Engineer: The target is a bacterial acylphosphatase: MENERSGDGSKAGRGWRVEGRVQGVGFRWFVQEKATRLGLAGWVRNEADGSVRVEARGSPEAMARLEEALAVGPPSAEVRGVKEVPSRPVEEGEGFEIRHQGASR

The starting minibinder is: SMEKAYEYMKKFLELIKNFDPEAYEKKKDDQADAFMKVVYNALMSGKYKTAEEIADATLNGLMKEEPGSFLKDHPELAEKVRELLLELVKEILQ

Here is the predicted structure of the unmutated complex.
């Protein structure tokens, strides 16, 4: 039973850490394109340890399809693992954005 | 299809790496994303008819992105990028 679709408008999201040869291969654009087509809000960011961090909020079905796409990645990627991690709140924005490593941590 | 664009994105990154390895190492991920975005936008706009027009629009779009703006100051490198984009667009359109 879904009980957190309350009137305040906030929604639970899902978060992932993608490991492998996943940076320098257009992975963030790949995620943004897939998530946008799925109607998901959220963001994707490269991490200093070489992984890619993803947050998404939207329908459970769309988030499951995004997870499947993360396991495949773009043609030049070698995804060795997709681990679900604790979700962080996604701002009220409607889009799915690429976040840059230098601006945050 | 955009699958070919990923192949050419790798060639683009190699051109930058050979030109300025330090800039490549600092910006390669942003440059990869910008390349894919600009190629996608130019192809999907519907505004251009020839491969040459699409390649020129794509190069101009890339120069407007922060990770690609340095091309404005390096015309020989920009021309190599234009030639690469023309090859890509011809493959996509055929």
């Amino acid at each position: 039973m879904e009980n957190e679709r309350s009137g305040d408008g906030s929604k639970a999201g899902r978060g992932w850490r993608v490991e492998g040869r996943v940076q320098g291969v257009g992975f963030r654009w790949f995620v943004q394109e897939k998530a946008t087509r799925l109607g998901l809000a959220g963001w994707v960011r490269n991490e200093a340890d070489g992984s890619v961090r993803v947050e998404a909020r939207g329908s459970p079905e769309a988030m499951a399809r995004l997870e499947e796409a993360l396991a495949v990645g773009p043609p030049s990627a070698e995804v060795r693992g997709v681990k679900e991690v604790p979700s962080r709140p996604v701002e009220e924005g409607e889009g799915f954005e690429i976040r840059h490593q230098g601006a945050s941590r | 299809s955009m699958e070919k664009a990923y192949e050419y994105m790798k060639k683009f990154l190699e051109l930058i790496k050979n030109f300025d390895p330090e800039a490549y190492e600092k910006k390669k991920d942003d440059q990869a994303d910008a390349f894919m975005k600009v190629v996608y936008n130019a192809l999907m706009s519907g505004k251009y008819k020839t491969a040459e027009e699409i390649a020129d629009a794509t190069l101009n779009g890339l120069m407007k992105e922060e990770p690609g703006s340095f091309l404005k100051d390096h015309p020989e490198l920009a021309e190599k990028v234009r030639e690469l984009l023309l090859e890509l667009v011809k493959e996509i359109l055929q």

Analyst: Every structure and every effect on binding described here comes from computation, not from measurement.

Engineer: What does p.Tyr6Phe/p.Tyr40His/p.Pro67Ala do for the binder?

Analyst: It is predicted to be helpful, and becomes the current lead. In the binder's first helix, Tyr6 rests against the target's Trp29, Pro74 and Pro75. Phe6 keeps those partners and adds Gly26 and Phe30, so losing the hydroxyl may let the ring settle into this largely nonpolar patch. His40, in the second helix, meets target Trp29 as tyrosine did, while loop position 67 makes no lasting contact either way. The substitutions come together, so none can take sole credit.

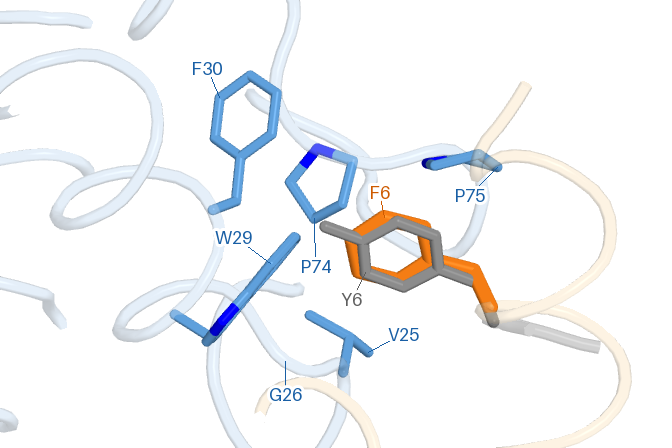
Binder p.Tyr6Phe near target Gly26, Trp29, Phe30, Pro74 and Pro75, with the old side chain gray, the new one orange and target residues blue. Each close-up shows one of several predicted models, with close polar atoms joined by dashes; the text follows the consensus of the predictions, so the two can differ.

Engineer: Building on that, what about p.Asp29Trp/p.Asp30Gln/p.His40Arg?

Analyst: That design ranks far lower, with no reliable bound structure. In the lead's second helix, Asp29 touches target Gln23 and hydrogen-bonds to Asn46 and the Gly24 backbone, while its own backbone bonds to Arg28. Binder Asp30 forms a salt bridge with target Arg28 and a hydrogen bond with His100. Removing both carboxylates probably dismantles this polar network, though Arg40 may also disturb the contact with Trp29.

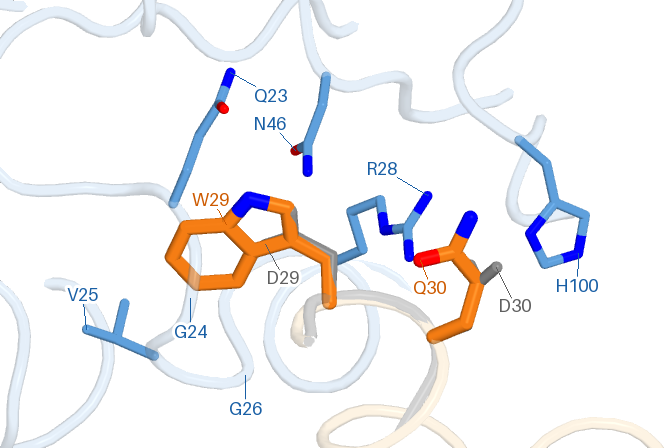
Binder p.Asp29Trp/p.Asp30Gln, overlaid on the earlier pose, with target Gly24, Arg28, Asn46 and His100.

Engineer: And p.Lys10Glu/p.Lys28Val/p.Asp33Leu?

Analyst: It is computed to be strongly unfavorable, and its placement is uncertain. The lysines only graze target Ser76 and Gly24, respectively. Binder Asp33 does much more, lying against target Arg28 and Ile98, pairing with the charge of Arg28 and hydrogen-bonding to the Trp29 backbone. Leucine is similar in size but can make neither polar interaction, so it is the likeliest cause.

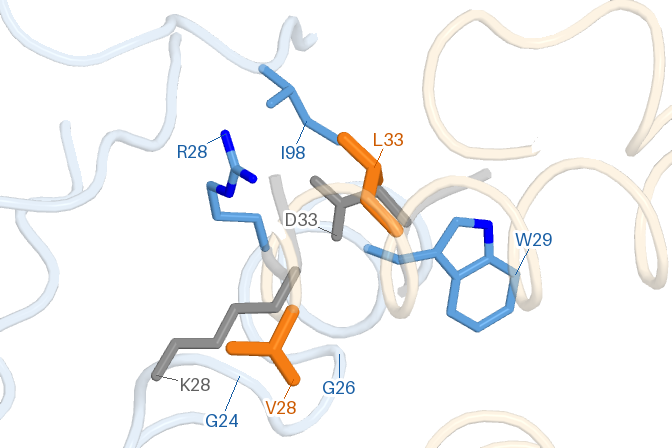
Binder p.Asp33Leu/p.Lys28Val beside target Gly24, Arg28, Trp29 and Ile98.

Engineer: How do the larger rings of p.Met2Phe/p.Phe6Trp/p.Asp33Trp fare?

Analyst: They come out far behind in the prediction, without a dependable complex. Binder Met2 and Phe6 both lean on target Trp29, where aromatic rings are plausible partners. However, Trp6 may crowd the patch, and Trp33 gives up the salt bridge to target Arg28.

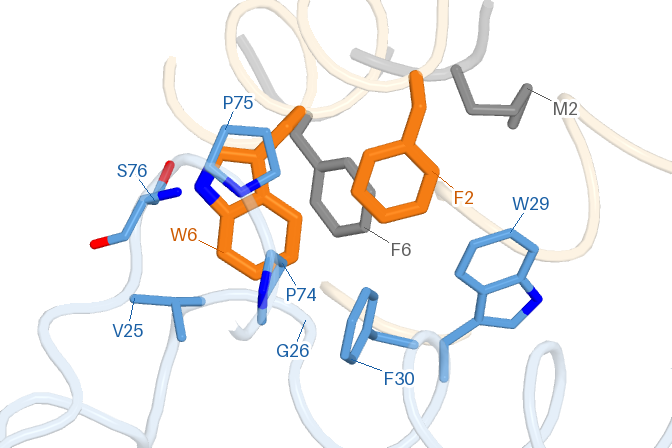
Binder p.Phe6Trp/p.Met2Phe, overlaid on the earlier pose, near target Trp29, Phe30, Pro74 and Pro75.

Engineer: What happens with p.Leu13Arg/p.Asp30Gln/p.Ala32Leu?

Analyst: This is predicted to be very harmful, leaving no clear binding mode. In the lead, Leu13 and Ala32 just brush target Gly24 and Gly26, and longer side chains may not fit against that loop. Gln30 can still hydrogen-bond but has no charge to offer target Arg28.

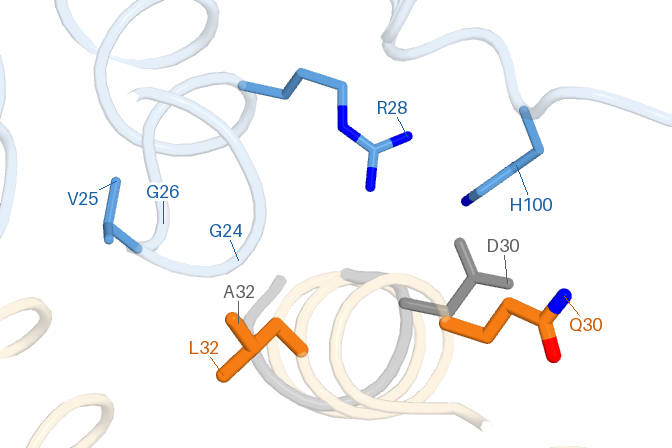
Binder p.Asp30Gln/p.Ala32Leu with target Gly24, Gly26, Arg28 and His100.

Engineer: What about p.Phe6Tyr/p.Asp29Glu/p.Asp30Ser?

Analyst: It ranks much lower and has no trustworthy placement. Tyr6 already fits in the starting design, which points toward the other substitutions. Glu29 keeps the charge, but its extra carbon may carry it past target Gly24 and Asn46, and Ser30 cannot form the salt bridge with Arg28.

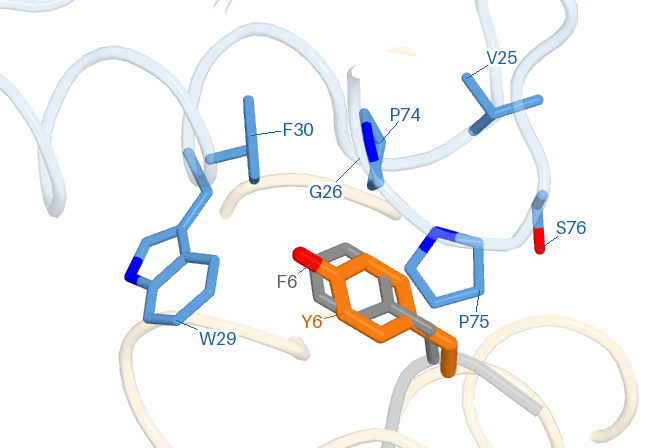
Binder p.Phe6Tyr near target Trp29, Phe30, Pro74 and Pro75.

Engineer: And p.Met2Phe/p.Phe6Tyr/p.Lys10Gln?

Analyst: This design comes out ahead in the prediction and is now the current lead. Where Lys10 only skimmed target Ser76, Gln10 rests against it and hydrogen-bonds to the Gly24 backbone, a natural role for an amide beside a loop. Phe2 takes over methionine's contact with target Trp29. Tyr6 keeps Trp29, Pro74 and Pro75 but gives up Gly26 and Phe30, so those extra contacts appear dispensable. The new hydrogen bond may explain the gain, although it is not isolated from the other changes.

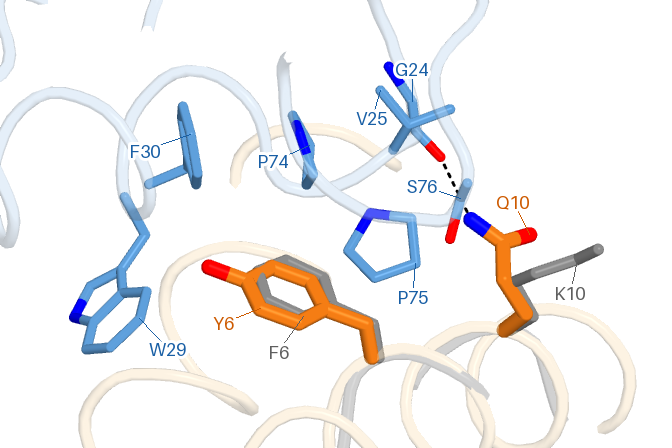
Binder p.Phe6Tyr/p.Lys10Gln with target Gly24, Trp29, Pro74, Pro75 and Ser76.

Engineer: From that lead, what does p.Gln10Phe/p.Met36Val/p.Lys37Ile do?

Analyst: It is computed to be highly unfavorable, with the complex left unresolved even though the interface aspartates remain. Phe10 has no side-chain donor for target Gly24. Val36 may be too short to reach target Trp29 as methionine does, and Ile37 replaces a lysine with only a glancing contact there. Valine and isoleucine also branch near the backbone, which could weaken the second helix.

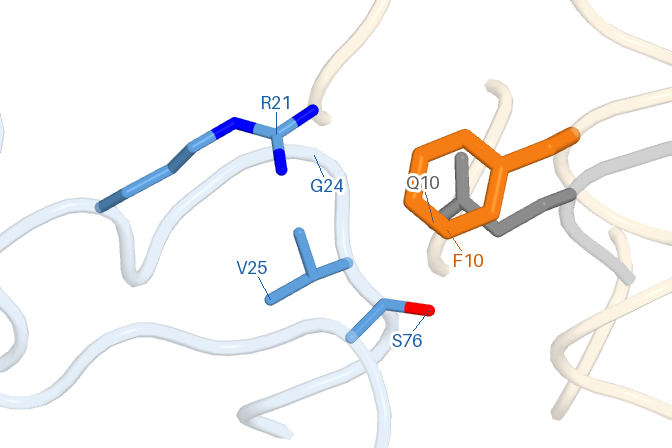
Binder p.Gln10Phe near target Arg21, Gly24, Val25 and Ser76.

Engineer: How about p.Tyr6Phe/p.Asp33Asn/p.Met36His?

Analyst: The design ranks far lower, and no convincing complex emerges. Phe6 belonged to an earlier lead, so it is the weakest suspect. Asn33 preserves aspartate's shape but not its charge toward target Arg28, while His36 puts a polar ring where flexible methionine lay against target Trp29.

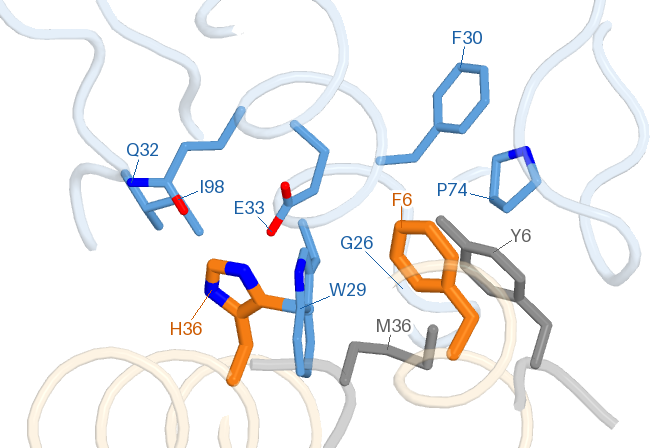
Binder p.Tyr6Phe/p.Met36His with target Trp29, Phe30, Pro74 and Ile98.

Engineer: And p.Leu13Tyr/p.Asp30Tyr/p.Lys37Pro?

Analyst: That is predicted to be severely harmful, with no settled position on the target. Tyr30 replaces the carboxylate serving target Arg28 and His100, and Tyr13 adds bulk near target Gly24. Pro37 lacks the backbone hydrogen a helix needs, so the fold itself may suffer.

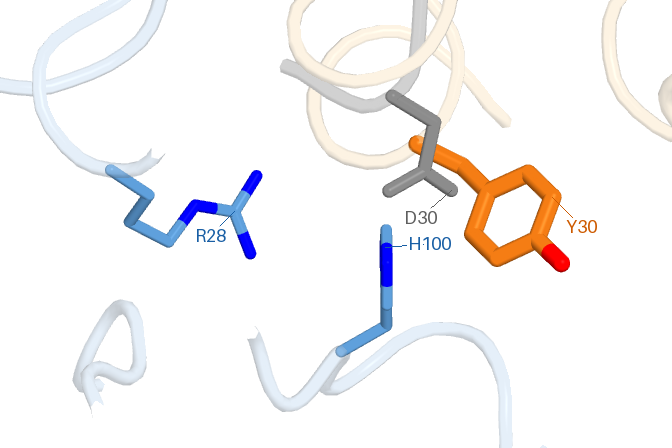
Binder p.Asp30Tyr beside target Arg28 and His100.

Engineer: What is the result for p.Leu13Asn/p.Asp30Asn/p.Asp33Leu?

Analyst: It comes out well behind in the prediction, and its docking is unreliable. Binder Asp30 and Asp33 both pair with target Arg28, and this design neutralizes both, plausibly removing an anchor. Asn13 also makes a hydrophobic position in the first helix polar.

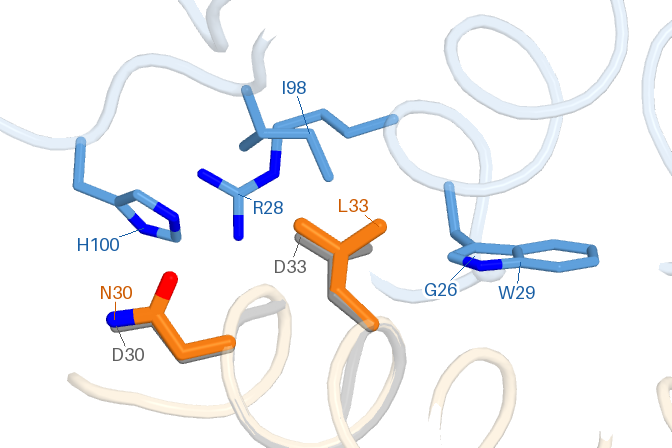
Binder p.Asp33Leu/p.Asp30Asn, overlaid on the earlier pose, with target Arg28, Trp29, Ile98 and His100.

Engineer: What about p.Tyr6Met/p.Lys28Glu/p.Asp30Asn?

Analyst: It is computed to be very unfavorable, again without a credible complex. Met6 removes the ring lying against target Trp29 and the prolines. Glu28 reverses the charge of a lysine that, in this lead, rests on target Gly24. Asn30 forfeits a salt bridge to Arg28, which the added acid at binder position 28 evidently does not make up for in this combination.

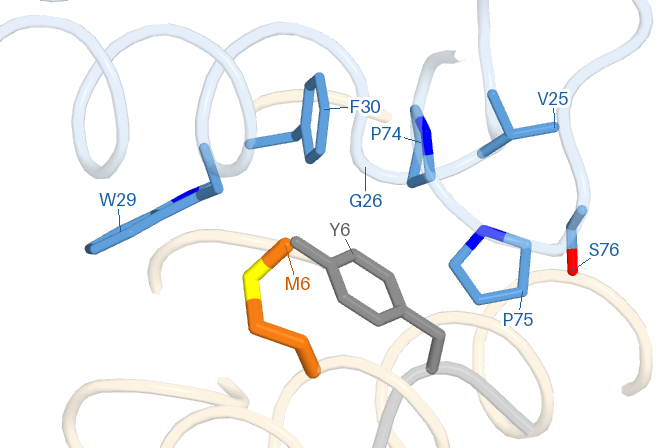
Binder p.Tyr6Met near target Trp29, Phe30, Pro74 and Pro75.

Engineer: And p.Tyr6Ile/p.Asp30Leu/p.Met36Phe?

Analyst: This ranks much lower, and where it would sit is unclear. Ile6 and Phe36 are hydrophobic but differ in shape from the residues fitted around target Trp29. Leu30 presents a hydrocarbon to target Arg28 and His100, so any packing gained probably cannot replace the lost polar bonds.

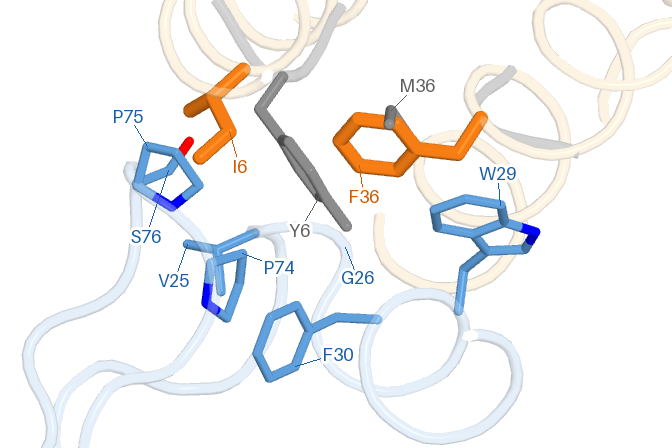
Binder p.Tyr6Ile/p.Met36Phe, overlaid on the earlier pose, near target Trp29, Pro74 and Pro75.

Engineer: How does p.Tyr6Arg/p.Asp33Asn/p.Met36Leu compare?

Analyst: It falls far behind in the prediction, with no well-defined complex. Arg6 brings a charge to the largely nonpolar patch around target Trp29, while Asn33 takes away a charge that target Arg28 uses. Leu36 is a milder change, but its effect cannot be separated from theirs.

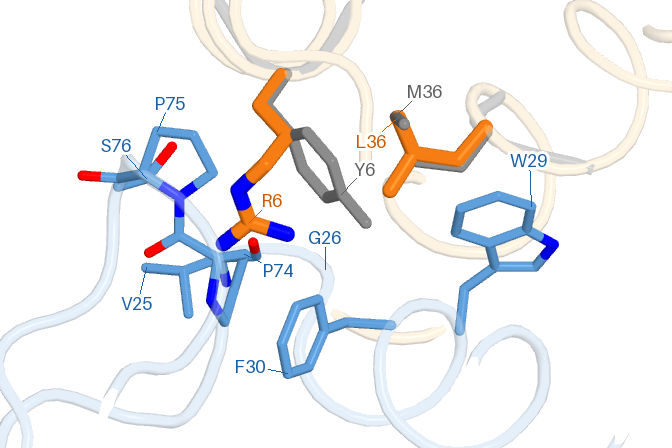
Binder p.Tyr6Arg/p.Met36Leu, overlaid on the earlier pose, with target Trp29, Phe30, Pro74 and Pro75.

Engineer: What does p.Tyr6Asp/p.Asp29Glu/p.Lys37Gln give?

Analyst: It is predicted to be very harmful, and the bound arrangement is in doubt. Asp6 is short and charged where tyrosine covered target Trp29, Pro74 and Pro75. Glu29 may again be too long for the hydrogen bonds to target Gly24 and Asn46. Lys37 has little contact to lose.

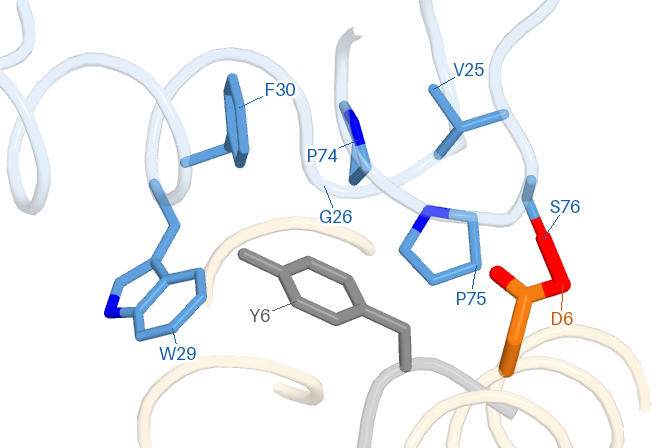
Binder p.Tyr6Asp beside target Trp29, Pro74 and Pro75.

Engineer: And p.Phe2Tyr/p.Glu3Asp/p.Asp29Pro?

Analyst: The design ranks lower, though it retains a modelled complex. Pro29 touches target Gly24 and keeps the backbone hydrogen bond to Arg28, but loses aspartate's bonds to Gly24 and Asn46 and its contact with Gln23. Binder Gln10 shifts its hydrogen bond from Gly24 to Ser76. Tyr2 keeps target Trp29 and adds Glu33, while the shorter Asp3 hardly reaches Pro75, which Glu3 lay against. The lost bonds to Gly24 and Asn46 seem the likeliest cost, so the lead stands.

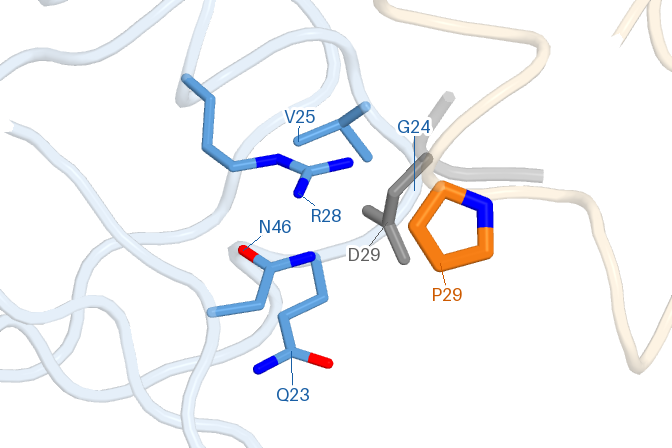
Binder p.Asp29Pro with target Gln23, Gly24, Arg28 and Asn46.

Engineer: What about p.Phe2Tyr/p.Tyr6Gly/p.Asp29Tyr?

Analyst: It is computed to be strongly unfavorable, with no reliable placement. Tyr2 was compatible with a complex in the previous design, so suspicion falls elsewhere. Gly6 removes the ring against target Trp29 and may loosen the helix, while Tyr29 puts a bulky ring where a small carboxylate bonded to target Gly24 and Asn46.

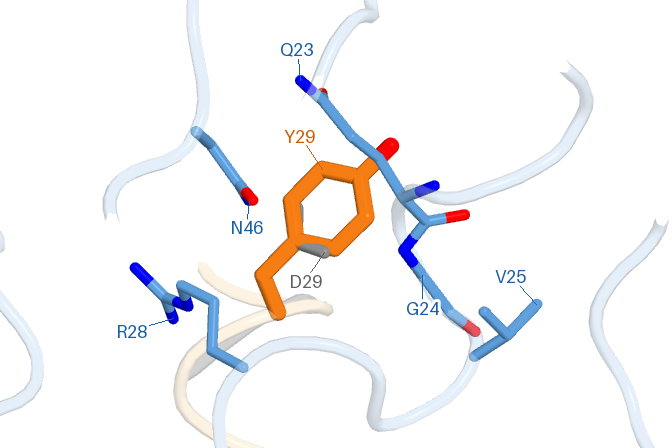
Binder p.Asp29Tyr, overlaid on the earlier pose, near target Gln23, Gly24, Arg28 and Asn46.

Engineer: Which design is best overall?

Analyst: The current lead, which carries p.Met2Phe/p.Lys10Gln/p.Tyr40His/p.Pro67Ala relative to the start, with position 6 back at tyrosine. It ranks far higher than the starting design, and its interface is predicted with confidence.

Its sequence is: SFEKAYEYMQKFLELIKNFDPEAYEKKKDDQADAFMKVVHNALMSGKYKTAEEIADATLNGLMKEEAGSFLKDHPELAEKVRELLLELVKEILQ

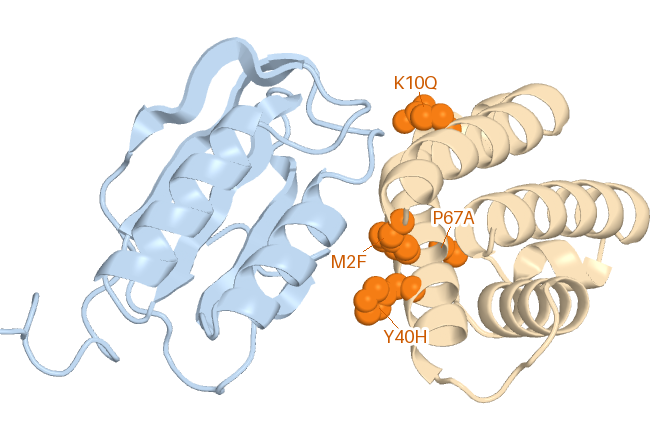
The final complex, with the target pale blue, the binder pale orange and side chains that differ from the start as orange spheres.

Engineer: So what does this target want from a binder?

Analyst: The predictions favor a cluster of short acids beside a hydrophobic patch. Binder Asp30 and Asp33 pair with target Arg28 and also bond to His100 and the Trp29 backbone, respectively, while Asp29 bonds to Gly24 and Asn46. Every design replacing one of these aspartates ranks lower, even with asparagine or glutamate, although other substitutions always come along.

Around target Trp29, the favored arrangement is tyrosine or phenylalanine at binder position 6, which also covers Pro74 and Pro75, supported by Phe2, Met36 and His40. Along the neighboring target loops, binder Gln10 offers an amide to Gly24, with Met9 against Val25, Lys28 against Gly24 and Glu3 against Pro75.

The predictions argue against neutralizing or enlarging the aspartates. More tentatively, since these changes never appear alone, they also argue against a charged or small residue at position 6, replacing Met36, and putting proline or branching near the backbone in the middle of the second helix.